A flat, mixed surface like this one is awkward for a small binder. Greasy patches and a tryptophan invite nonpolar side chains, but acids and bases sit right beside them, and loops and helix ends expose backbone that wants hydrogen-bonding partners. Every binder side chain near the surface has to suit its own few neighbors.

The target is an SRPBCC family protein from an unclassified Devosia, and the sequence here may be only one domain of it. The binder is a 78-residue minibinder. All structures and binding outcomes below come from computation; nobody has measured them at the bench.

Target sequence: MLRAHTLTIAIRRPAAEVYRFLVDPDNFGDWLQLGIAERRVEMGRPQLLFDMPEGRVRVELTAENSHFVLDYAVWFGTQLQRLVGVRVLANGDSCVLVHTAMQQPGVTTEAFDSEQAWLETDLLVLKSLLES

Starting binder: MRFRVGRAKVLNKGNVKLSKDILSKILKIIEYYQEKYKGERVMIYVIIFKLENGDIVVAIRVYKANGEREQYIFRFKR

In silico complex, binder last:
């Protein structure tokens, strides 16, 4: 069975503020630390293109919505590399960001686990940025 | 704040204040990783941020041409 891994982080900012930051395509690459990227946003469906040393990576985002959902998928060519559910959940004047990744066929468990550790650092960076 | 040190791109998230001593150590770390990957086709990012307890974290991220990614974490007490 392929793995699923959930990361959470508490952010001392209102959920709507955090969601508005994250859903902005100009901020997406910053909080996920996807490297140097040339971004393209196509009308009606946010997609981001990143030129990585291994080749071009495409990120599909969920369009802005009233449920604070920001699910995303990462593609390398026709290969789905990362599939992630993202929720921003209100907790009074603060929130919890929930990030659940599903291991994809062709991704080793070792690579998947290493990526989750890396993403944990990304969430700490995001918290530091938003709370500053 | 974004700037370059040699081939490394430095991202100082939240404009963390760095003492002269900590900055010197960070620069030595950056120089080490630039030399370690000399001649290799990699991207090197340096992310600087602060934990809740005030400790400063430096994450060295290396993106390799084969798709492999490496991260090295350094933590400095305030």
């Amino acid at each position: 069975m392929l793995r699923a891994h959930t990361l959470t982080i508490a952010i001392r900012r209102p959920a709507a503020e955090v969601y508005r930051f994250l859903v902005d395509p100009d901020n997406f690459g910053d909080w996920l630390q996807l490297g140097i990227a040339e971004r393209r946003v196509e009308m009606g469906r946010p997609q981001l293109l990143f030129d990585m040393p291994e080749g071009r990576v495409r990120v599909e985002l969920t369009a802005e919505n009233s449920h604070f959902v920001l699910d995303y998928a990462v593609w390398f060519g026709t290969q789905l590399q990362r599939l992630v559910g993202v929720r921003v959940l209100a907790n009074g004047d603060s929130c919890v960001l929930v990030h659940t990744a599903m291991q994809q066929p062709g991704v080793t468990t070792e690579a998947f686990d290493s990526e989750q550790a890396w993403l944990e650092t990304d969430l700490l960076v995001l918290k530091s940025l938003l709370e500053s | 704040m974004r700037f370059r040190v040699g081939r490394a791109k430095v991202l100082n998230k939240g404009n963390v204040k760095l003492s002269k001593d900590i900055l010197s150590k960070i620069l030595k770390i950056i120089e080490y990783y630039q030399e370690k990957y000399k001649g290799e086709r990699v991207m090197i990012y340096v992310i600087i941020f602060k934990l809740e307890n005030g400790d400063i974290v430096v994450a060295i991220r290396v993106y390799k041409a084969n798709g492999e990614r490496e991260q090295y974490i350094f933590r400095f007490k305030r």

In the starting model, the binder's F49 and I47 cover a nonpolar patch around the target's L124 and V125. Its Y63, R61, R69 and Q71 surround the target's W118, and its R2 pairs with the target's D30. Each variant below changes the template, meaning the best design so far. A mutation joins the template only if the prediction improves.

### Variant 1: Y45R

Y45 is on the binder's strand 3, at the edge of the contact area, where it only grazes the target's G35. The mutation swaps a neutral aromatic ring for a long, positively charged chain.

Y45R is computed to be favorable, so R45 enters the template. The new side chain hydrogen-bonds to the backbone of the target's Q33, while the binder's R41 loses its hydrogen bond to the backbone of P53. The likely gain is a polar partner for a side chain that had little to do.

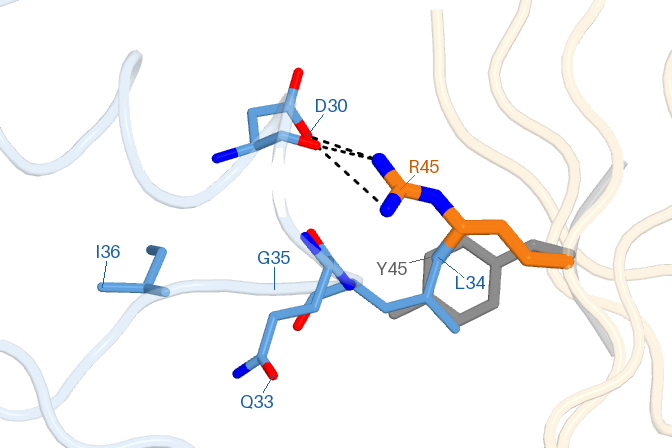
Close-up of Y45R with the target's D30, Q33, L34, G35 and I36; the old side chain is gray, the new one orange and the target's residues blue. Throughout, dashed lines are the polar contacts of just the one model drawn; only those that persist from model to model count as bonds in the text.

### Variant 2: R69E

R69, on strand 5, forms a salt bridge with the target's E54 and rests against W118, with the target's like-charged R82 nearby. The mutation reverses its charge.

Predicted affinity is far lower, and the template keeps R69. E69 still lies against W118, but it now faces E54 as one acid facing another. R45 picks up a hydrogen bond to the backbone of the target's L34, which evidently doesn't compensate. Charge repulsion in place of a salt bridge is the probable cause.

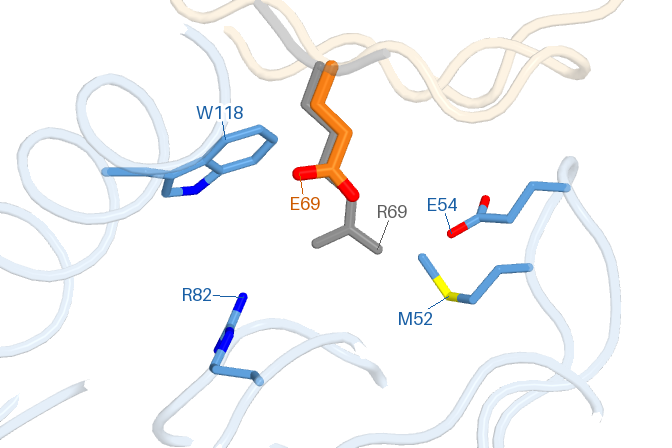
Close-up of R69E with the target's M52, E54, R82 and W118.

### Variant 3: R61K

R61, on strand 4, does three jobs: it hydrogen-bonds to the backbone of the target's W118, lies against that residue's side chain, and forms a salt bridge with D122. Lysine keeps the positive charge on a slimmer end group.

This one is computed to be favorable, and K61 joins the template. All three interactions persist, and K61 also touches the target's Q33. Elsewhere, R41 regains its hydrogen bond to the backbone of P53, and Q71 gains one to the backbone of A117. Those additions may explain the improvement, though the contacts don't show why lysine should bring them about.

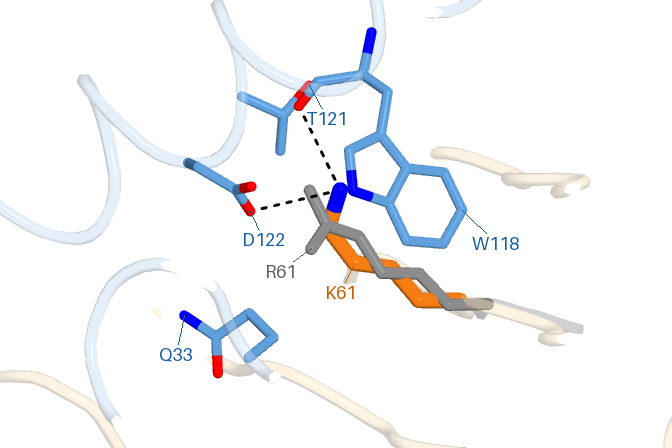
Close-up of R61K with the target's Q33, W118, T121 and D122.

### Variant 4: L51A

L51 is on strand 3, close to the busy F49, but has no lasting contact with the target. The mutation trims it to a small methyl group.

Predicted affinity is essentially unchanged, so L51 stays. A51 makes no lasting contact either, which fits a position that contributes little directly to the interface.

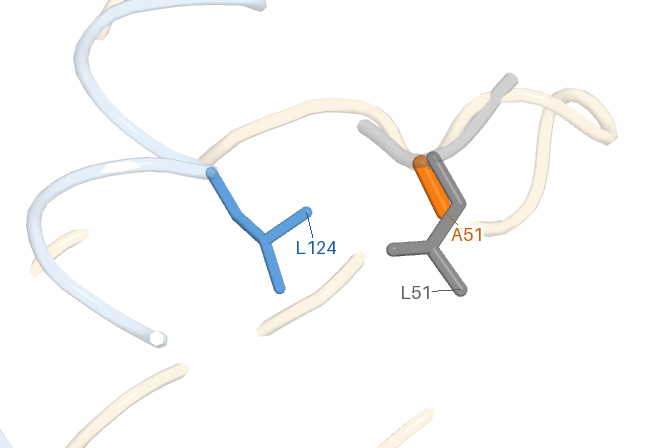
Close-up of L51A with the target's L124.

### Variant 5: R69K

Back to strand 5, where the template's R69 pairs with the target's E54 and covers part of W118. This time the positive charge is kept.

The swap is computed to be neutral, and the template retains R69. K69 still rests on W118 but forms its salt bridge with the target's E115 instead of E54, and it sits near the like-charged R82. One acidic partner seems able to stand in for the other.

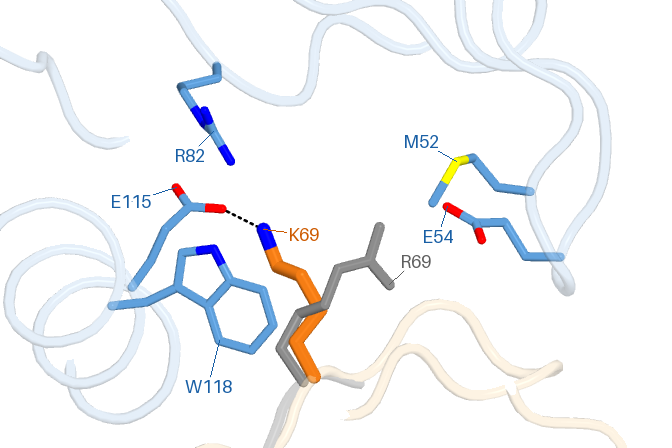
Close-up of R69K with the target's M52, E54, R82, E115 and W118.

### Variant 6: R69I

The same R69, with the same salt bridge to E54 and contact with W118, now becomes a nonpolar, uncharged isoleucine.

R69I is computed to be strongly unfavorable, and the template is unchanged. I69 does stay against W118, but the salt bridge is gone. Around it, K61 loses its hydrogen bond to the backbone of W118, Y63 loses its contact with W118, and Q71 loses its hydrogen bond to the backbone of A117. Greasy contact with the tryptophan apparently can't replace a positive charge here.

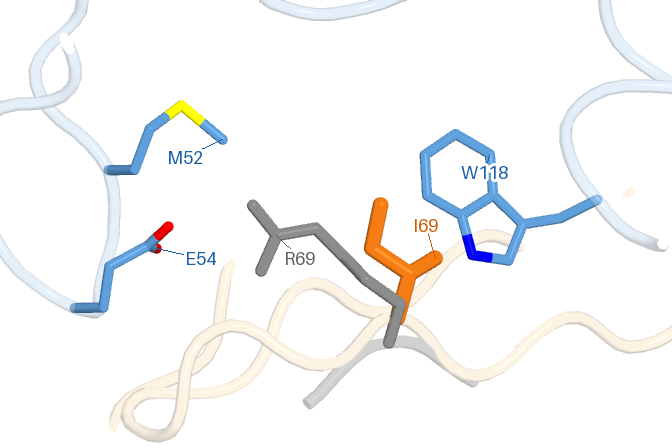
Close-up of R69I with the target's M52, E54 and W118.

### Variant 7: R45S

R45 hydrogen-bonds to the backbone of the target's Q33 and lies along that residue. Serine is much smaller and has no charge, but it is still polar.

Predicted affinity comes out about level, so R45 remains. S45 keeps a hydrogen bond to Q33 and gives up the broader contact. That suggests a polar link to Q33 matters more here than length or charge.

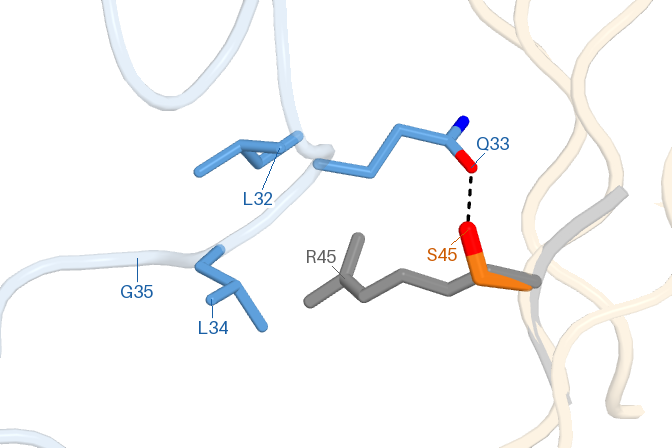
Close-up of R45S with the target's L32, Q33, L34 and G35.

### Variant 8: F49R

F49, in the middle of strand 3, covers the target's T121, L124, V125 and S128. The mutation puts a charged chain where an aromatic ring was.

It is computed to be strongly unfavorable, and F49 stays. The model no longer settles on a trustworthy placement for the binder, so there are no new contacts to interpret. A reasonable inference is that a charge is poorly suited to the nonpolar surface of L124 and V125.

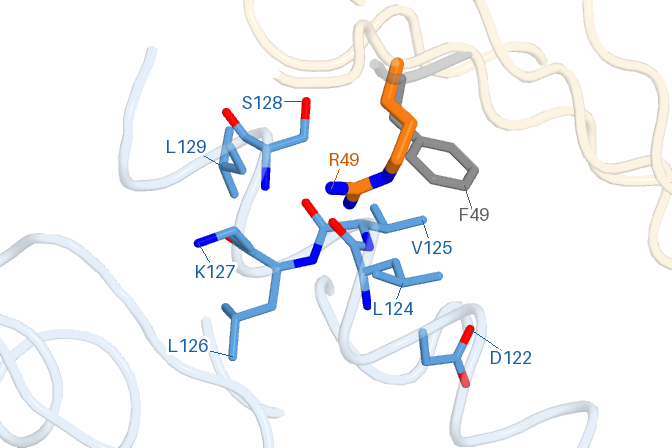
Close-up of F49R, with the variant laid onto the earlier design's pose, and the target's D122, L124, V125, L126, K127, S128 and L129.

### Variant 9: R41V

R41 sits in a binder loop and hydrogen-bonds to the backbone of the target's P53. Valine is shorter and nonpolar.

Predicted affinity is far lower, and the template holds. V41 has no lasting contact with the target, and the binder's M43 also comes away from M52. The missing hydrogen bond can't be the whole story, because Y45R improved the prediction while losing that same bond. A nonpolar side chain with no nonpolar partner is a plausible part of it.

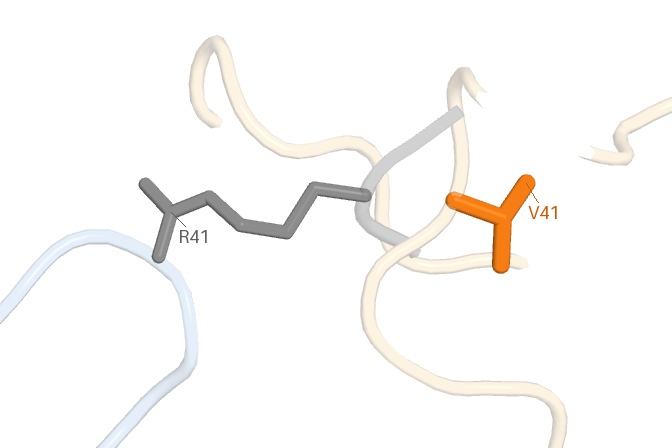
Close-up of R41V, with the old binder laid onto the new pose; no target residue is close enough to be drawn.

### Variant 10: R41Q

The same loop position, with the same hydrogen bond to the backbone of P53, now receives glutamine, which is uncharged but polar.

The computed effect is neutral, so R41 stays. Q41 makes only a fleeting contact with P53. Since the hydrogen bond is lost here too, the comparison with valine points to polarity, rather than that one bond, as what this position needs.

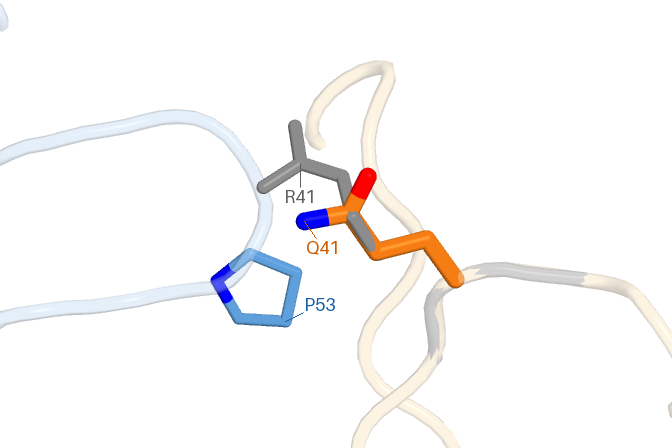
Close-up of R41Q with the target's P53.

### Variant 11: E52Y

E52, in a loop, lies against the target's K127 and forms a salt bridge with it, but the like-charged E131 is close by. The mutation replaces the acid with a large aromatic ring.

Predicted affinity barely moves, and E52 is kept. Y52 rests on the target's R12 instead, while F49 loses its contact with T121. The new contact may offset the lost salt bridge, and the old glutamate also had an unhelpful acidic neighbor.

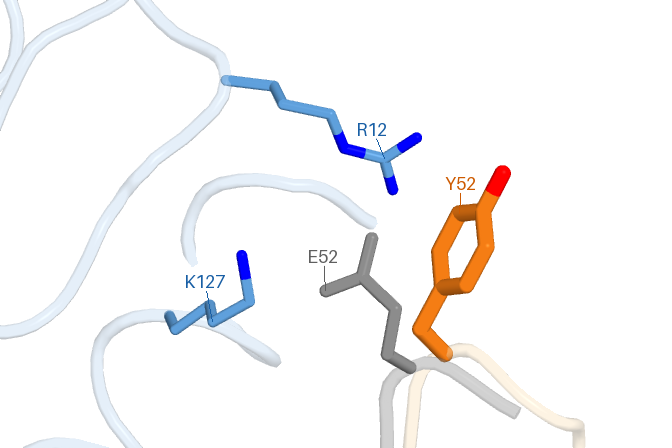
Close-up of E52Y with the target's R12 and K127.

### Variant 12: Q71L

Q71, on strand 5, hydrogen-bonds to the target's T121 and to the backbone of A117, and it touches W118. Leucine is similar in size but can't hydrogen-bond through its side chain.

This mutation is computed to be strongly unfavorable, and Q71 stays. L71 keeps only the contact with W118, and K61 loses its hydrogen bond to the backbone of W118. The lost polar contacts are the likely cause.

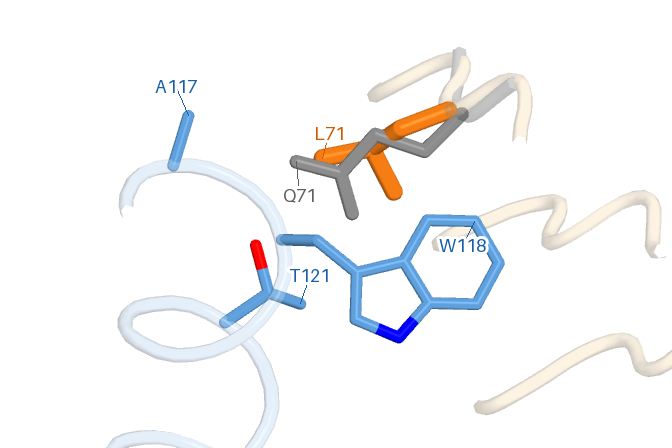
Close-up of Q71L with the target's A117, W118 and T121.

### Variant 13: A65S

A65 is a small loop residue resting against the target's P53. Serine adds a single hydroxyl group.

The result is computed to be neutral, leaving A65 in place. S65 rests against P53 just as alanine did and finds no new polar partner, so the hydroxyl seems to add nothing.

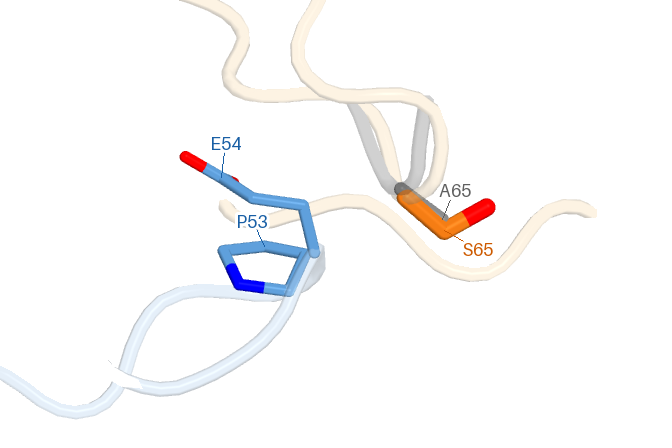
Close-up of A65S with the target's P53 and E54.

### Variant 14: K13N

K13, in a loop, forms a salt bridge with the target's D30 and lies against V125. Asparagine is shorter and uncharged, with a side chain that can hydrogen-bond.

Predicted affinity is higher, and N13 enters the template. It hydrogen-bonds to S128 and to the backbone of V125, and it touches L129. The binder's V46 also gains a hydrogen bond to Q33 through its own backbone. Several polar contacts apparently outweigh one salt bridge here.

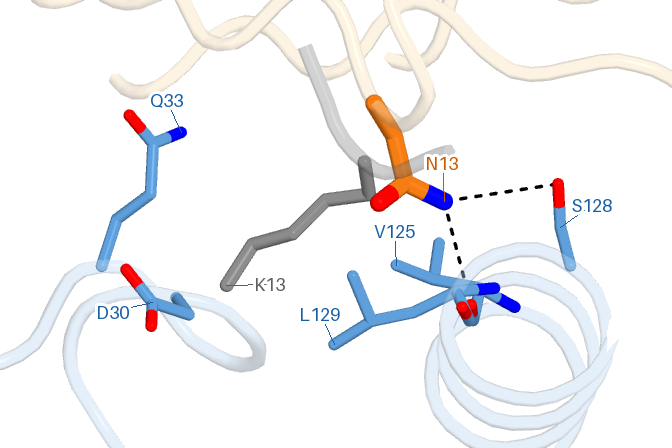
Close-up of K13N with the target's D30, Q33, V125, S128 and L129.

### Variant 15: K61H

K61 now hydrogen-bonds to the backbone of W118, touches W118 and T121, and forms a salt bridge with D122. Histidine is aromatic and mostly uncharged at neutral pH.

The mutation is computed to be strongly unfavorable, so K61 remains. H61 still touches W118 and T121, but both the hydrogen bond and the salt bridge disappear. V46 loses its backbone hydrogen bond to Q33, and Y63 loses contact with L34. The lack of a dependable positive charge opposite D122 is the likeliest reason.

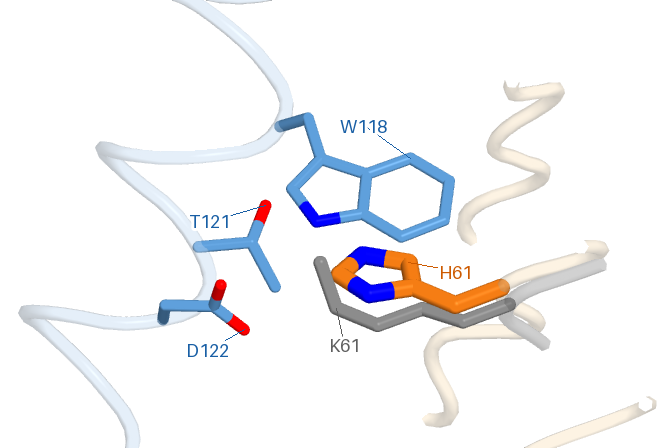
Close-up of K61H with the target's W118, T121 and D122.

### Variant 16: E70F

E70, on strand 5, has only a marginal contact with the target's W118. The mutation trades an acid for a large aromatic ring.

No real change in affinity is predicted, and E70 stays. F70's contact with W118 is just as marginal, so its aromatic surface apparently goes unused.

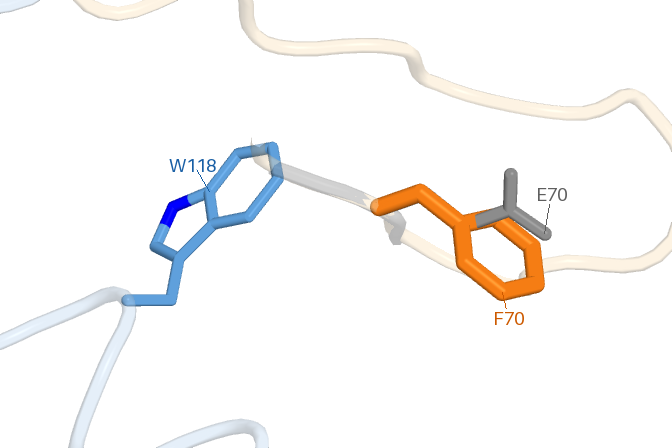
Close-up of E70F with the target's W118.

### Variant 17: F49L

F49 covers the target's L124, V125 and S128. Unlike the earlier arginine, leucine keeps the position nonpolar, but it is smaller and not aromatic.

Predicted affinity is lower, though the drop is smaller than with arginine, and F49 stays. L49 still covers L124 and V125 but not S128. K61 gains a hydrogen bond to T121, while the backbone hydrogen bonds from V46 to Q33 and from K50 to S128 are lost, as is E52's contact along K127. Leucine probably fills the patch less completely.

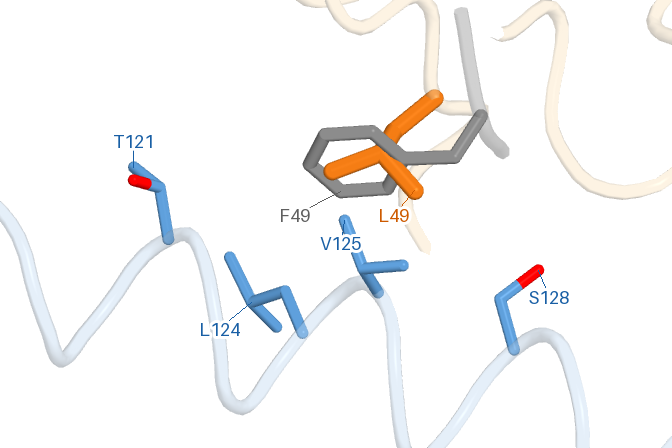
Close-up of F49L with the target's T121, L124, V125 and S128.

### Variant 18: R41F

R41 again hydrogen-bonds to the backbone of P53. The mutation gives this loop position a bulky aromatic ring.

F41 is computed to be strongly unfavorable, and R41 is retained. The ring finds no lasting contact. V42 now touches P53 and I47 touches Q33, but L11 and R45 lose their contacts with Q33, M43 loses M52, and R69 ends up near the like-charged R82. As with valine, a nonpolar side chain seems out of place here.

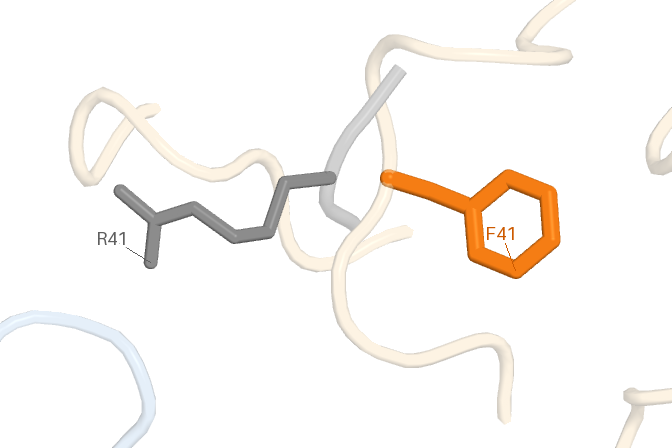
Close-up of R41F, with the old binder laid onto the new pose; no target residue is close enough to be drawn.

### The final template

The best design carries Y45R, R61K and K13N, and its predicted affinity is far higher than that of the starting binder.

Final binder: MRFRVGRAKVLNNGNVKLSKDILSKILKIIEYYQEKYKGERVMIRVIIFKLENGDIVVAIKVYKANGEREQYIFRFKR

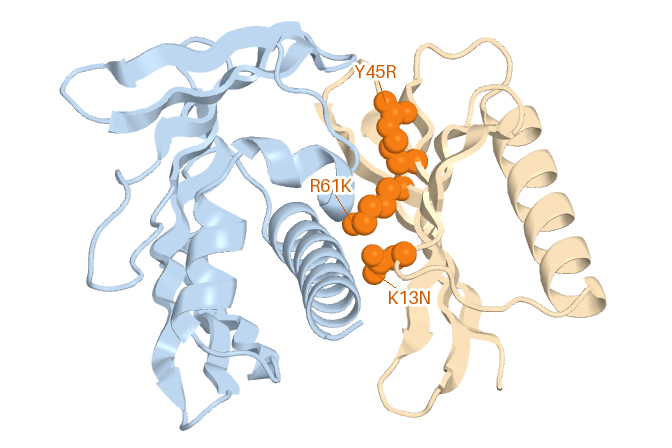
The whole final complex, with the target in pale blue, the binder in pale orange, and the side chains that differ from the start as orange spheres.

### What this target wants from a binder

The predictions favor a nonpolar center ringed by well-matched polar and charged side chains. At the center is position 49, facing the target's L124 and V125. It favors phenylalanine; leucine is a partial substitute, and arginine should be avoided.

Around the target's W118, contact with the ring isn't enough. Position 69 needs a positive charge near E54 and E115: arginine and lysine are predicted to be equivalent, while glutamate and isoleucine cost a great deal. Position 61 favors lysine over arginine, and histidine is a poor choice opposite D122. Position 71 favors glutamine, whose hydrogen bonds leucine can't supply.

At the edges, polar side chains do well. Position 13 favors asparagine over lysine. Position 45 favors arginine over tyrosine, with serine about as good as arginine. Position 41 accepts arginine or glutamine, but valine and phenylalanine should be avoided; the contacts only partly explain why.

Positions 51, 52, 65 and 70 tolerate the single changes tried, so they look like places to adjust other properties. R2, M43, I47 and Y63 also touch the target in the final model, but they were never varied, so their importance remains open.